Researcher: What is the target, and where does the binder sit?

Modeller: It is a DUF5615 domain-containing protein from Chloroflexota, possibly just one domain of it. The site is an arginine-rich surface of loops and helices, met by two helices of a 65-residue minibinder.

Researcher: The target sequence is MKILLDNNVPRLLRNNLPGHQVDVALQFSWHTLSNGELLDRAESEGYQQLITADQRIPYQQNLSRRDIAVLIITGNRRRHVTRALNAINDAVNSVSQAETRILEIDAT

The starting binder is SREEAEREIREEIEEALAVARRARRQGEDIRELKKILYFKLDDFRDEFPDNVALYRELLREIEQV

This is the structural model for those sequences.
């Protein structure tokens, strides 16, 4: 899959999602885009999934009309994401086209 | 290893600094980039609280953008 990492997730995911093409939105200077603009740009560039820590997206955007899947992780500390890599990989591989899913990251 | 993890987050911050420095040279508003940089620096401190010297160096670099 072609996957985009939002600016608020650790870059370590880029090299820890085997079998996918993973890009970081910060590399493209998309940091000034609203969530709606980010989703528009990601779809136009052929991204199939966005991984983000912004839990507001489902309340701000009508995701049911979009082709891109959105995986929302509830934590973005490197320490917590590193412990959750297996769960994150499982979610990445199981999320359907256009699905929005929230994955709770253990922050204890 | 712990050394590898420290190098990785240092490199992540340095890459974000390069993006911020380029944006500043191009006359862009960099306030969101600085917020991203400060979050990443805080994440470094959370994981490597003993490396005060690198923290201070990176903080100085972020402030200078």
């Amino acid at each position: 899959m072609k996957i985009l990492l939002d600016n608020n997730v650790p870059r370590l995911l880029r090299n820890n999602l085997p079998g996918h093409q993973v890009d970081v939105a910060l590399q493209f200077s998309w940091h000034t885009l609203s969530n709606g603009e980010l989703l528009d740009r990601a779809e136009s560039e052929g991204y199939q999934q966005l991984i983000t820590a912004d839990q507001r997206i489902p309340y701000q955007q009508n995701l049911s009309r979009r082709d891109i899947a959105v995986l929302i992780i509830t934590g973005n500390r490197r320490r917590h994401v590193t412990r959750a890599l297996n769960a994150i990989n499982d979610a990445v591989n199981s999320v359907s086209q256009a699905e929005t899913r929230i994955l709770e990251i253990d922050a204890t | 290893s712990r050394e590898e993890a420290e190098r990785e987050i240092r490199e992540e911050i340095e890459e974000a600094l390069a993006v911020a420095r380029r944006a500043r040279r191009q006359g862009e508003d960099i306030r969101e980039l600085k917020k991203i940089l400060y979050f990443k620096l805080d994440d470094f401190r959370d994981e490597f609280p003993d490396n005060v010297a690198l923290y201070r160096e990176l903080l100085r670099e972020i402030e200078q953008v």

Modeller: The binder's first helix lies against target R11, L26 and R78, and its second against target N7, H31 and N76 to R79. All structures, gains, losses and ties here are computed estimates, not measurements.

Researcher: The first step swaps F to D at position 39. How does it stack up against the starting binder?

Modeller: Behind it in predicted binding. F39, in the second helix, rests against target N76 and R77, whereas aspartate only grazes N76. The salt bridge to R77 also passes from binder D42 to D46. An acid seems a poor substitute for the ring's broad surface.

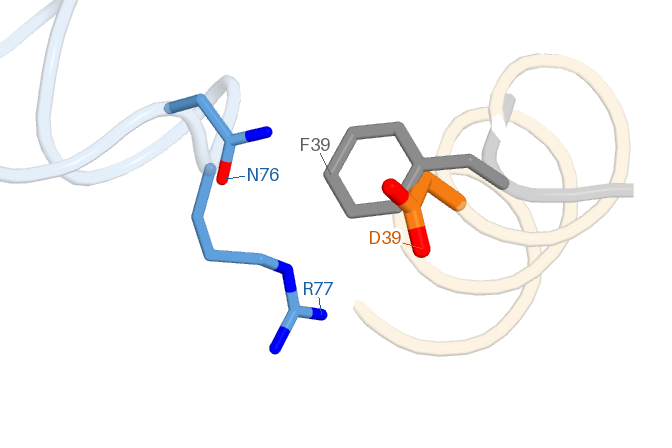
F to D at position 39 beside target N76 and R77, with the old side chain gray, the new one orange and target residues blue. In every panel, a dashed line is a polar contact in that particular model; the text goes by what most predictions agree on, which may be fewer bonds.

Researcher: Does affinity survive A to T at position 5, I to V at 9, D to S at 43 and E to R at 47?

Modeller: No, predicted affinity drops sharply, and the binder has no reliable placement. All four original residues lie near target R78. D43 bridges to R77 and hydrogen-bonds to the R78 backbone, while E47 pairs with R78. Losing both acids and adding a positive charge is the likely trouble, though no swap is isolated.

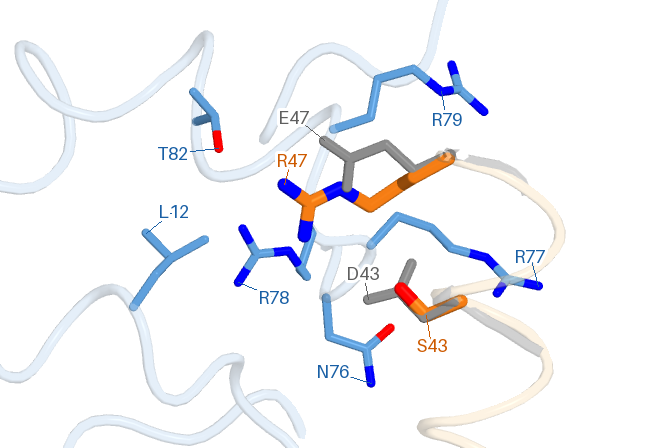
D to S at position 43 and E to R at 47, laid onto the earlier pose near target R77, R78 and R79.

Researcher: Is R to S at position 22 with L to Y at 33 an improvement or a regression?

Modeller: A large predicted regression, with no dependable docking. Binder R22 only skims the target, but binder L33 leans on target H31. Tyrosine may be too bulky there, although either swap could be responsible.

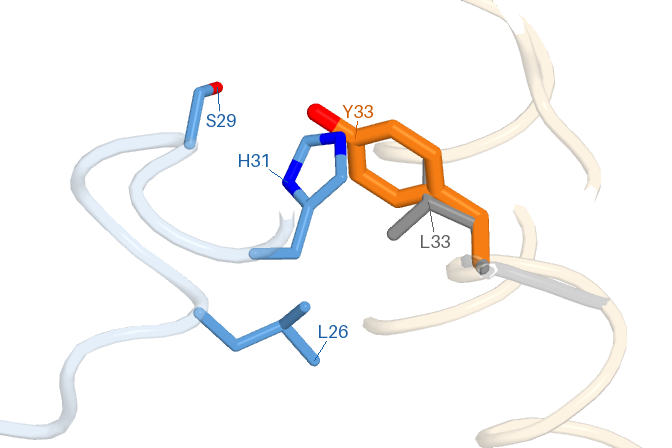
L to Y at position 33, laid onto the earlier pose near target L26, S29 and H31.

Researcher: What happens to complex formation with E to L at positions 12 and 15, E to K at 32 and D to P at 43?

Modeller: It is predicted to be strongly disfavoured, and the binding position becomes uncertain. Binder E12 hydrogen-bonds to the backbone of target R11, and E15 pairs with its side chain. Leucine can do neither. Proline removes the acid at 43 and may distort the second helix, so there are several suspects.

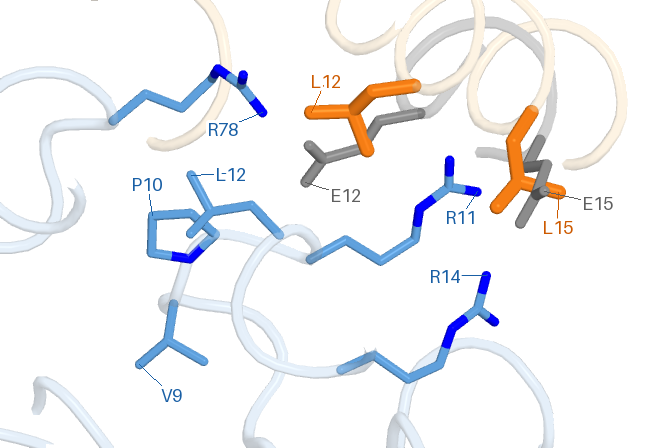
E to L at positions 12 and 15, laid onto the earlier pose near target P10, R11 and R78.

Researcher: How does E to D at position 8 compare?

Modeller: It is predicted to come out ahead, and becomes the incumbent, the best design so far. In the first helix, E8 pairs with target R78. D8 keeps that and adds a salt bridge and a backbone hydrogen bond with target R11. The shorter acid appears better placed between the two arginines.

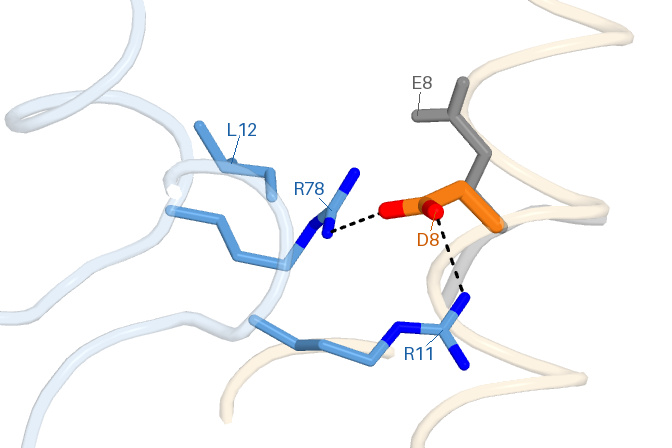
E to D at position 8, with target R11, L12 and R78.

Researcher: Do A to T at position 16, Q to K at 26, K to R at 40 and D to E at 42 leave affinity intact?

Modeller: Predicted affinity actually increases, and all four carry forward. Binder K40 only brushes target N7, but R40 hydrogen-bonds to the backbones of N8 and N76 and lies against P10. Arginine's branched tip suits such multiple bonds. Binder T16 fills out alanine's faint contact with target L26 and hydrogen-bonds to R11. E42 keeps the R77 bridge, and K26 makes no lasting contact. Binder F39 and E47 gain backbone bonds, while D8 and E11 lose their links to R11. The credit belongs to the group.

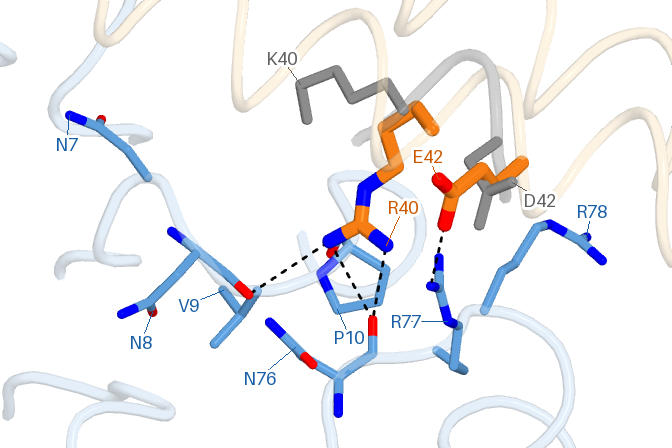
K to R at position 40 and D to E at 42, with target N8, P10, N76 and R77.

Researcher: Are A to I at position 5, E to D at 12, A to R at 23 and I to S at 36 an improvement or a regression?

Modeller: A large predicted regression. D12, perhaps too short, loses the hydrogen bond and salt bridge to target R11. S36 gives up most of isoleucine's contact with target N7, and binder T16 and F39 lose packing. New contacts, including binder R23 against target T32, apparently cannot compensate.

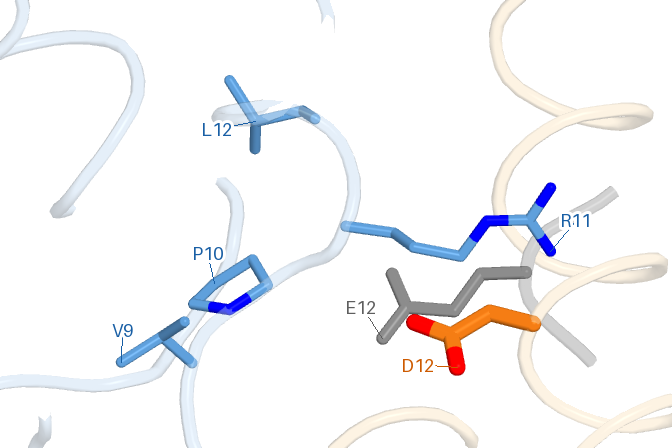
E to D at position 12, with target V9, P10, R11 and L12.

Researcher: What does E to K at position 32 alone do to complex formation?

Modeller: It is predicted to leave it essentially unaffected, so the incumbent stays. E32 has no persistent contact, and lysine just grazes target H31 and L33. Charge seems unimportant at this edge.

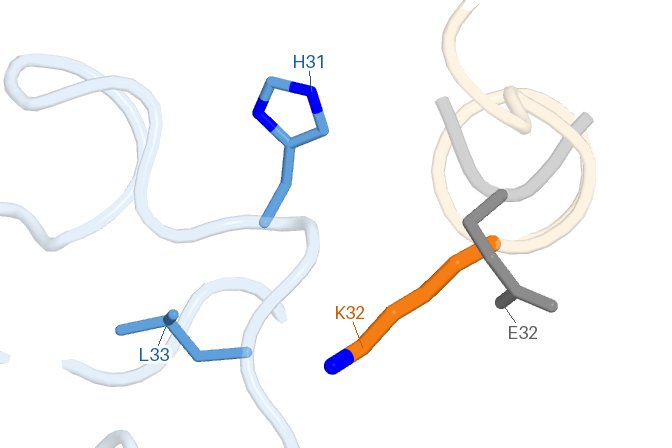
E to K at position 32, with target H31 and L33.

Researcher: How does D to L at position 46 with E to D at 47 stack up?

Modeller: Ahead in predicted binding, making it the new incumbent. Late in the second helix, D46 pairs with target R79. L46 instead lies against R77 and makes a backbone hydrogen bond with R79. D47 bridges both R78 and R79, where E47 bridged only R78, though binder E42 loses its R77 bridge. Plausibly one acid serves two arginines while leucine covers the nonpolar stem of a third, but the swaps are not separated.

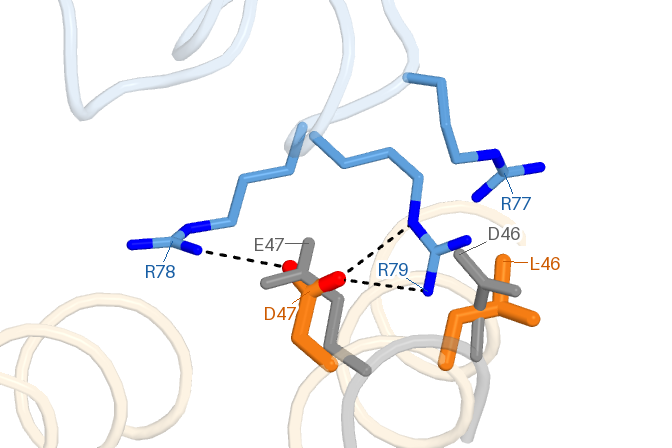
D to L at position 46 and E to D at 47, with target R77, R78 and R79.

Researcher: Is affinity preserved with A to T at position 5 and E to K at 32?

Modeller: Yes, predicted affinity is about the same, and neither is kept. Like alanine, T5 hardly reaches target R78, and K32 again sits at the margin. Binder D47 loses its R78 bridge without evident cost.

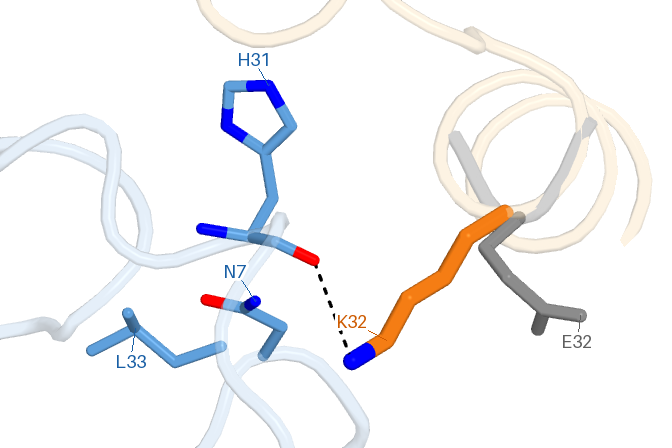
E to K at position 32, with target N7, H31 and L33.

Researcher: Improvement or regression for R to H at position 40 with E to K at 42?

Modeller: A large predicted regression. Neither new residue stays in touch with the target. Histidine probably cannot reach the N8 and N76 backbones that R40 holds, and lysine brings a positive charge where E42 rested against target R77. Both could contribute.

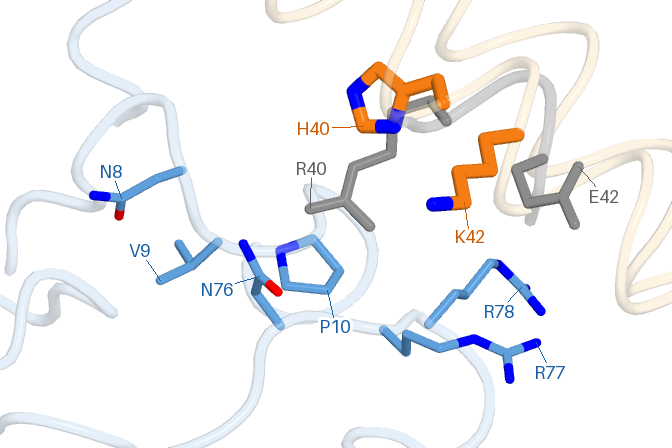
R to H at position 40 and E to K at 42, with target N8, P10, N76 and R77.

Researcher: What is the forecast for E to L at position 12 with L to I at 33?

Modeller: Complex formation is predicted to be strongly disfavoured, with no trustworthy pose. Leucine cannot make E12's hydrogen bond to the target R11 backbone. Isoleucine, branching nearer the main chain, may also fit target H31 less well.

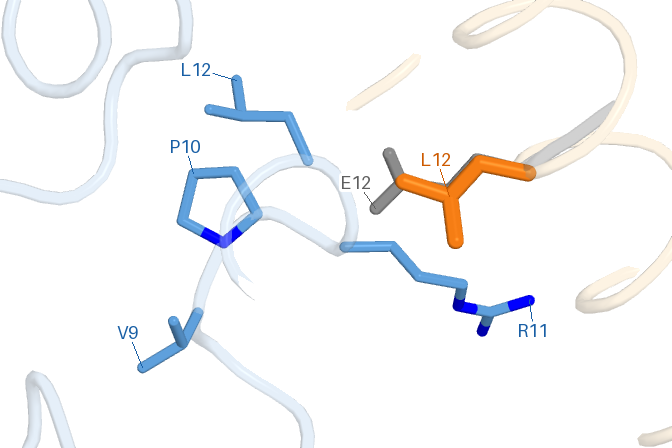
E to L at position 12, laid onto the earlier pose near target P10, R11 and L12.

Researcher: How does E to A at position 15 compare with the incumbent?

Modeller: Roughly level in predicted binding, so it is not adopted. Alanine gives up a salt bridge to target R11 and a hydrogen bond to Q27. These may be exposed enough that water replaces them cheaply.

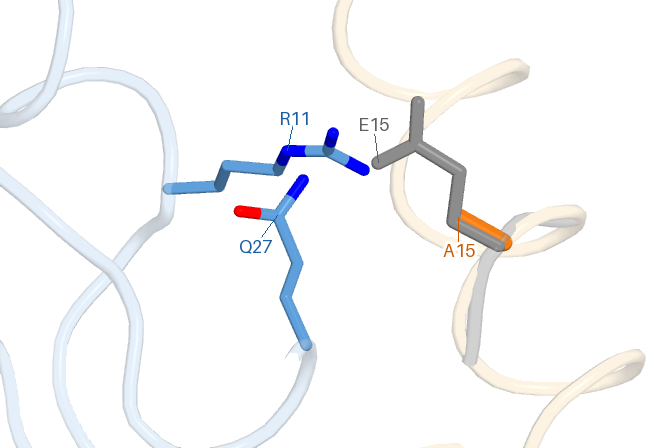
E to A at position 15, with target R11 and Q27.

Researcher: Does affinity hold with E to R at position 12 and L to M at 33?

Modeller: No, predicted affinity falls steeply, and no convincing complex emerges. Arginine would put like charge beside target R11 and forfeit the backbone bond. Methionine also changes the shape facing target H31, so position 12 cannot take all the blame.

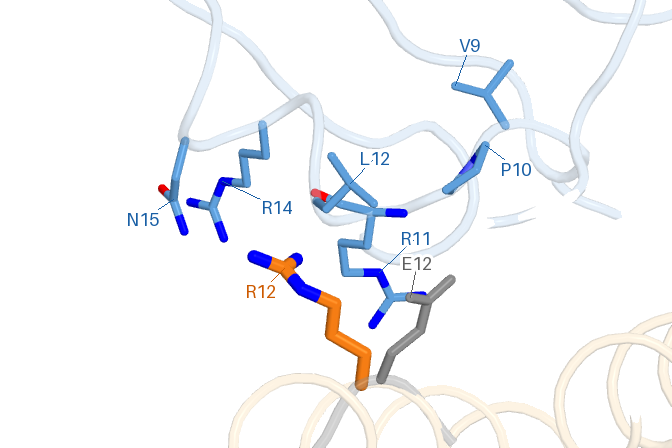
E to R at position 12, laid onto the earlier pose near target P10, R11 and R14.

Researcher: Is F to D at position 39 with L to R at 46 a gain or a loss?

Modeller: A large predicted loss. This time D39 hydrogen-bonds to target N76 and bridges to R77, but the ring is gone. Binder R46 sits close to target R79, and binder R40 close to target R77, suggesting repulsion. The bonds from R40 to N8 and D47 to R78 also disappear.

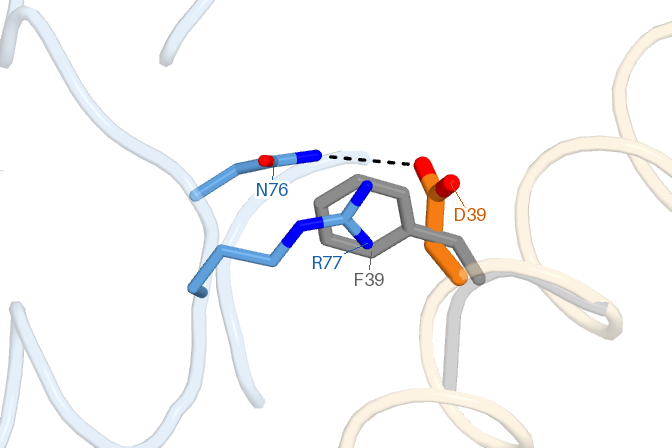
F to D at position 39, with target N76 and R77.

Researcher: How does complex formation respond to I to V at position 9, E to Y at 28, F to M at 39 and F to W at 48?

Modeller: It is predicted to be strongly disfavoured. V9 still meets target R78, and of the two loop residues, Y28 gains contact with T32 while W48 grazes R78. But M39 retains only N76, and binder L46 also leaves R77. Uncovering that arginine may be the cost, though four swaps blur the cause.

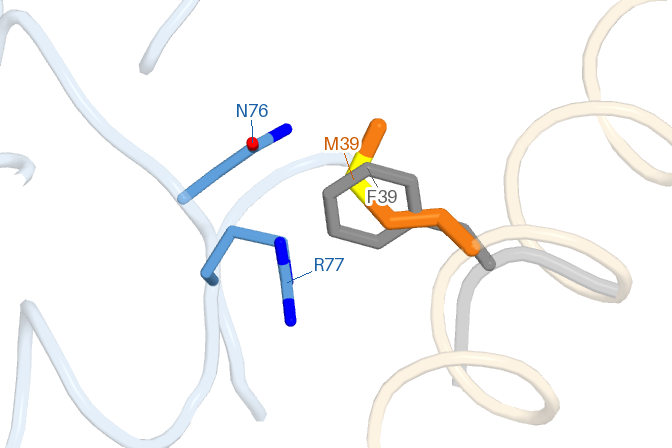
F to M at position 39, with target N76 and R77.

Researcher: Where does E to D at position 15 with F to W at 39 stand?

Modeller: Roughly level by prediction, and the incumbent stays. D15 keeps the bridge to target R11 but not the bond to Q27. W39 preserves contact with N76 and R77 and adds hydrogen bonds to N76, while binder R40 loses its bond to N8. Another aromatic ring seems acceptable here.

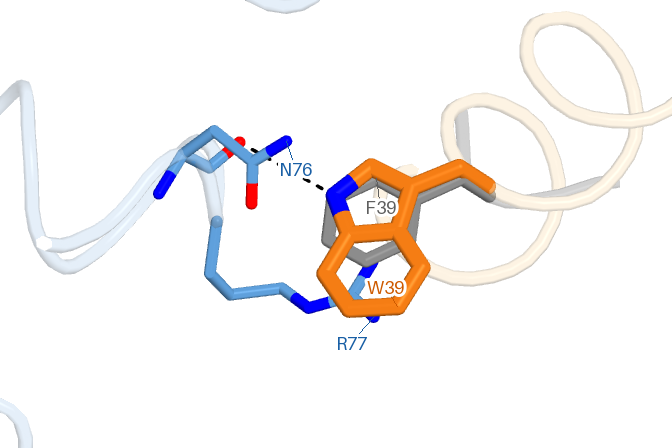
F to W at position 39, with target N76 and R77.

Researcher: Do A to S at position 5 and D to K at 47 leave affinity intact?

Modeller: No, predicted affinity drops heavily, and the binder's placement is unresolved. A5 is peripheral, whereas D47 pairs with target R78 and R79. Reversing that charge is the likelier cause.

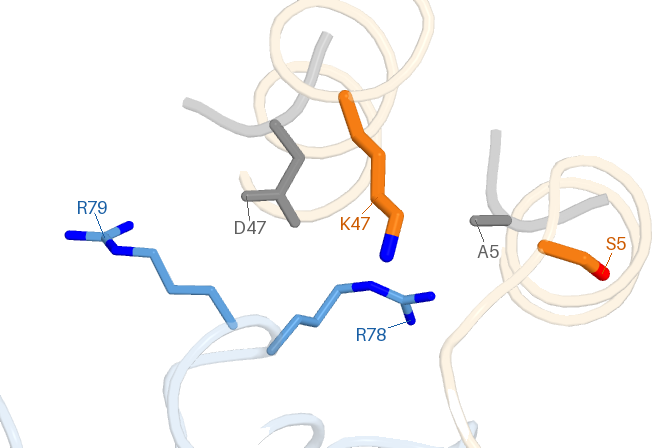
A to S at position 5 and D to K at 47, laid onto the earlier pose near target R78 and R79.

Researcher: Is L to Q at position 33 an improvement or a regression?

Modeller: A predicted regression. Glutamine keeps leucine's contact with target H31 and adds a hydrogen bond, so the contacts alone don't explain it. Partly burying a polar group may cost more than the bond returns.

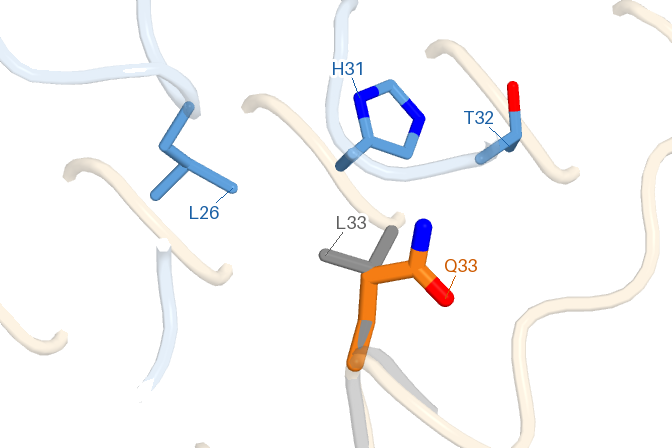
L to Q at position 33, with target L26, H31 and T32.

Researcher: Which design is best overall?

Modeller: The one carrying binder D8, T16, K26, R40, E42, L46 and D47. It has a confidently modelled interface and is predicted to bind far better than the start.

Its sequence is SREEAERDIREEIEETLAVARRARRKGEDIRELKKILYFRLEDFRLDFPDNVALYRELLREIEQV

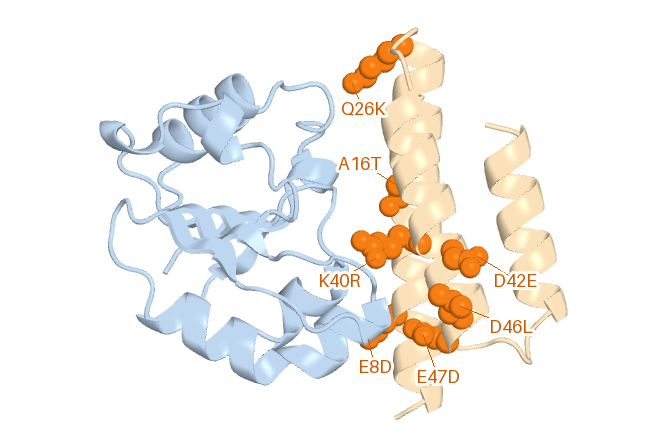
The final complex, with the target pale blue, the binder pale orange and the side chains that differ from the start as orange spheres.

Researcher: So what does this target want from a binder?

Modeller: The predictions favor well-placed acids among its arginines: binder E12 at the R11 backbone, D43 at R77 and R78, and D47 at R78 and R79. Aspartate is preferred at 8, although its added R11 contacts don't persist. They favor an aromatic at 39 and leucine at 46 over target R77, and leucine at 33 against H31, with binder I9, V19 and I36 supplying further packing. Binder R40 suits the N8 and N76 backbones, and T16 fits between target R11 and L26. Positions 15 and 32 tolerate the changes tried on their own.

They disfavor an acid at 39, glutamine at 33, and designs that replace E12 or D43 or put positive charge at 12, 42, 46 or 47. Much of this rests on grouped swaps, so it is firmer for combinations than for single residues.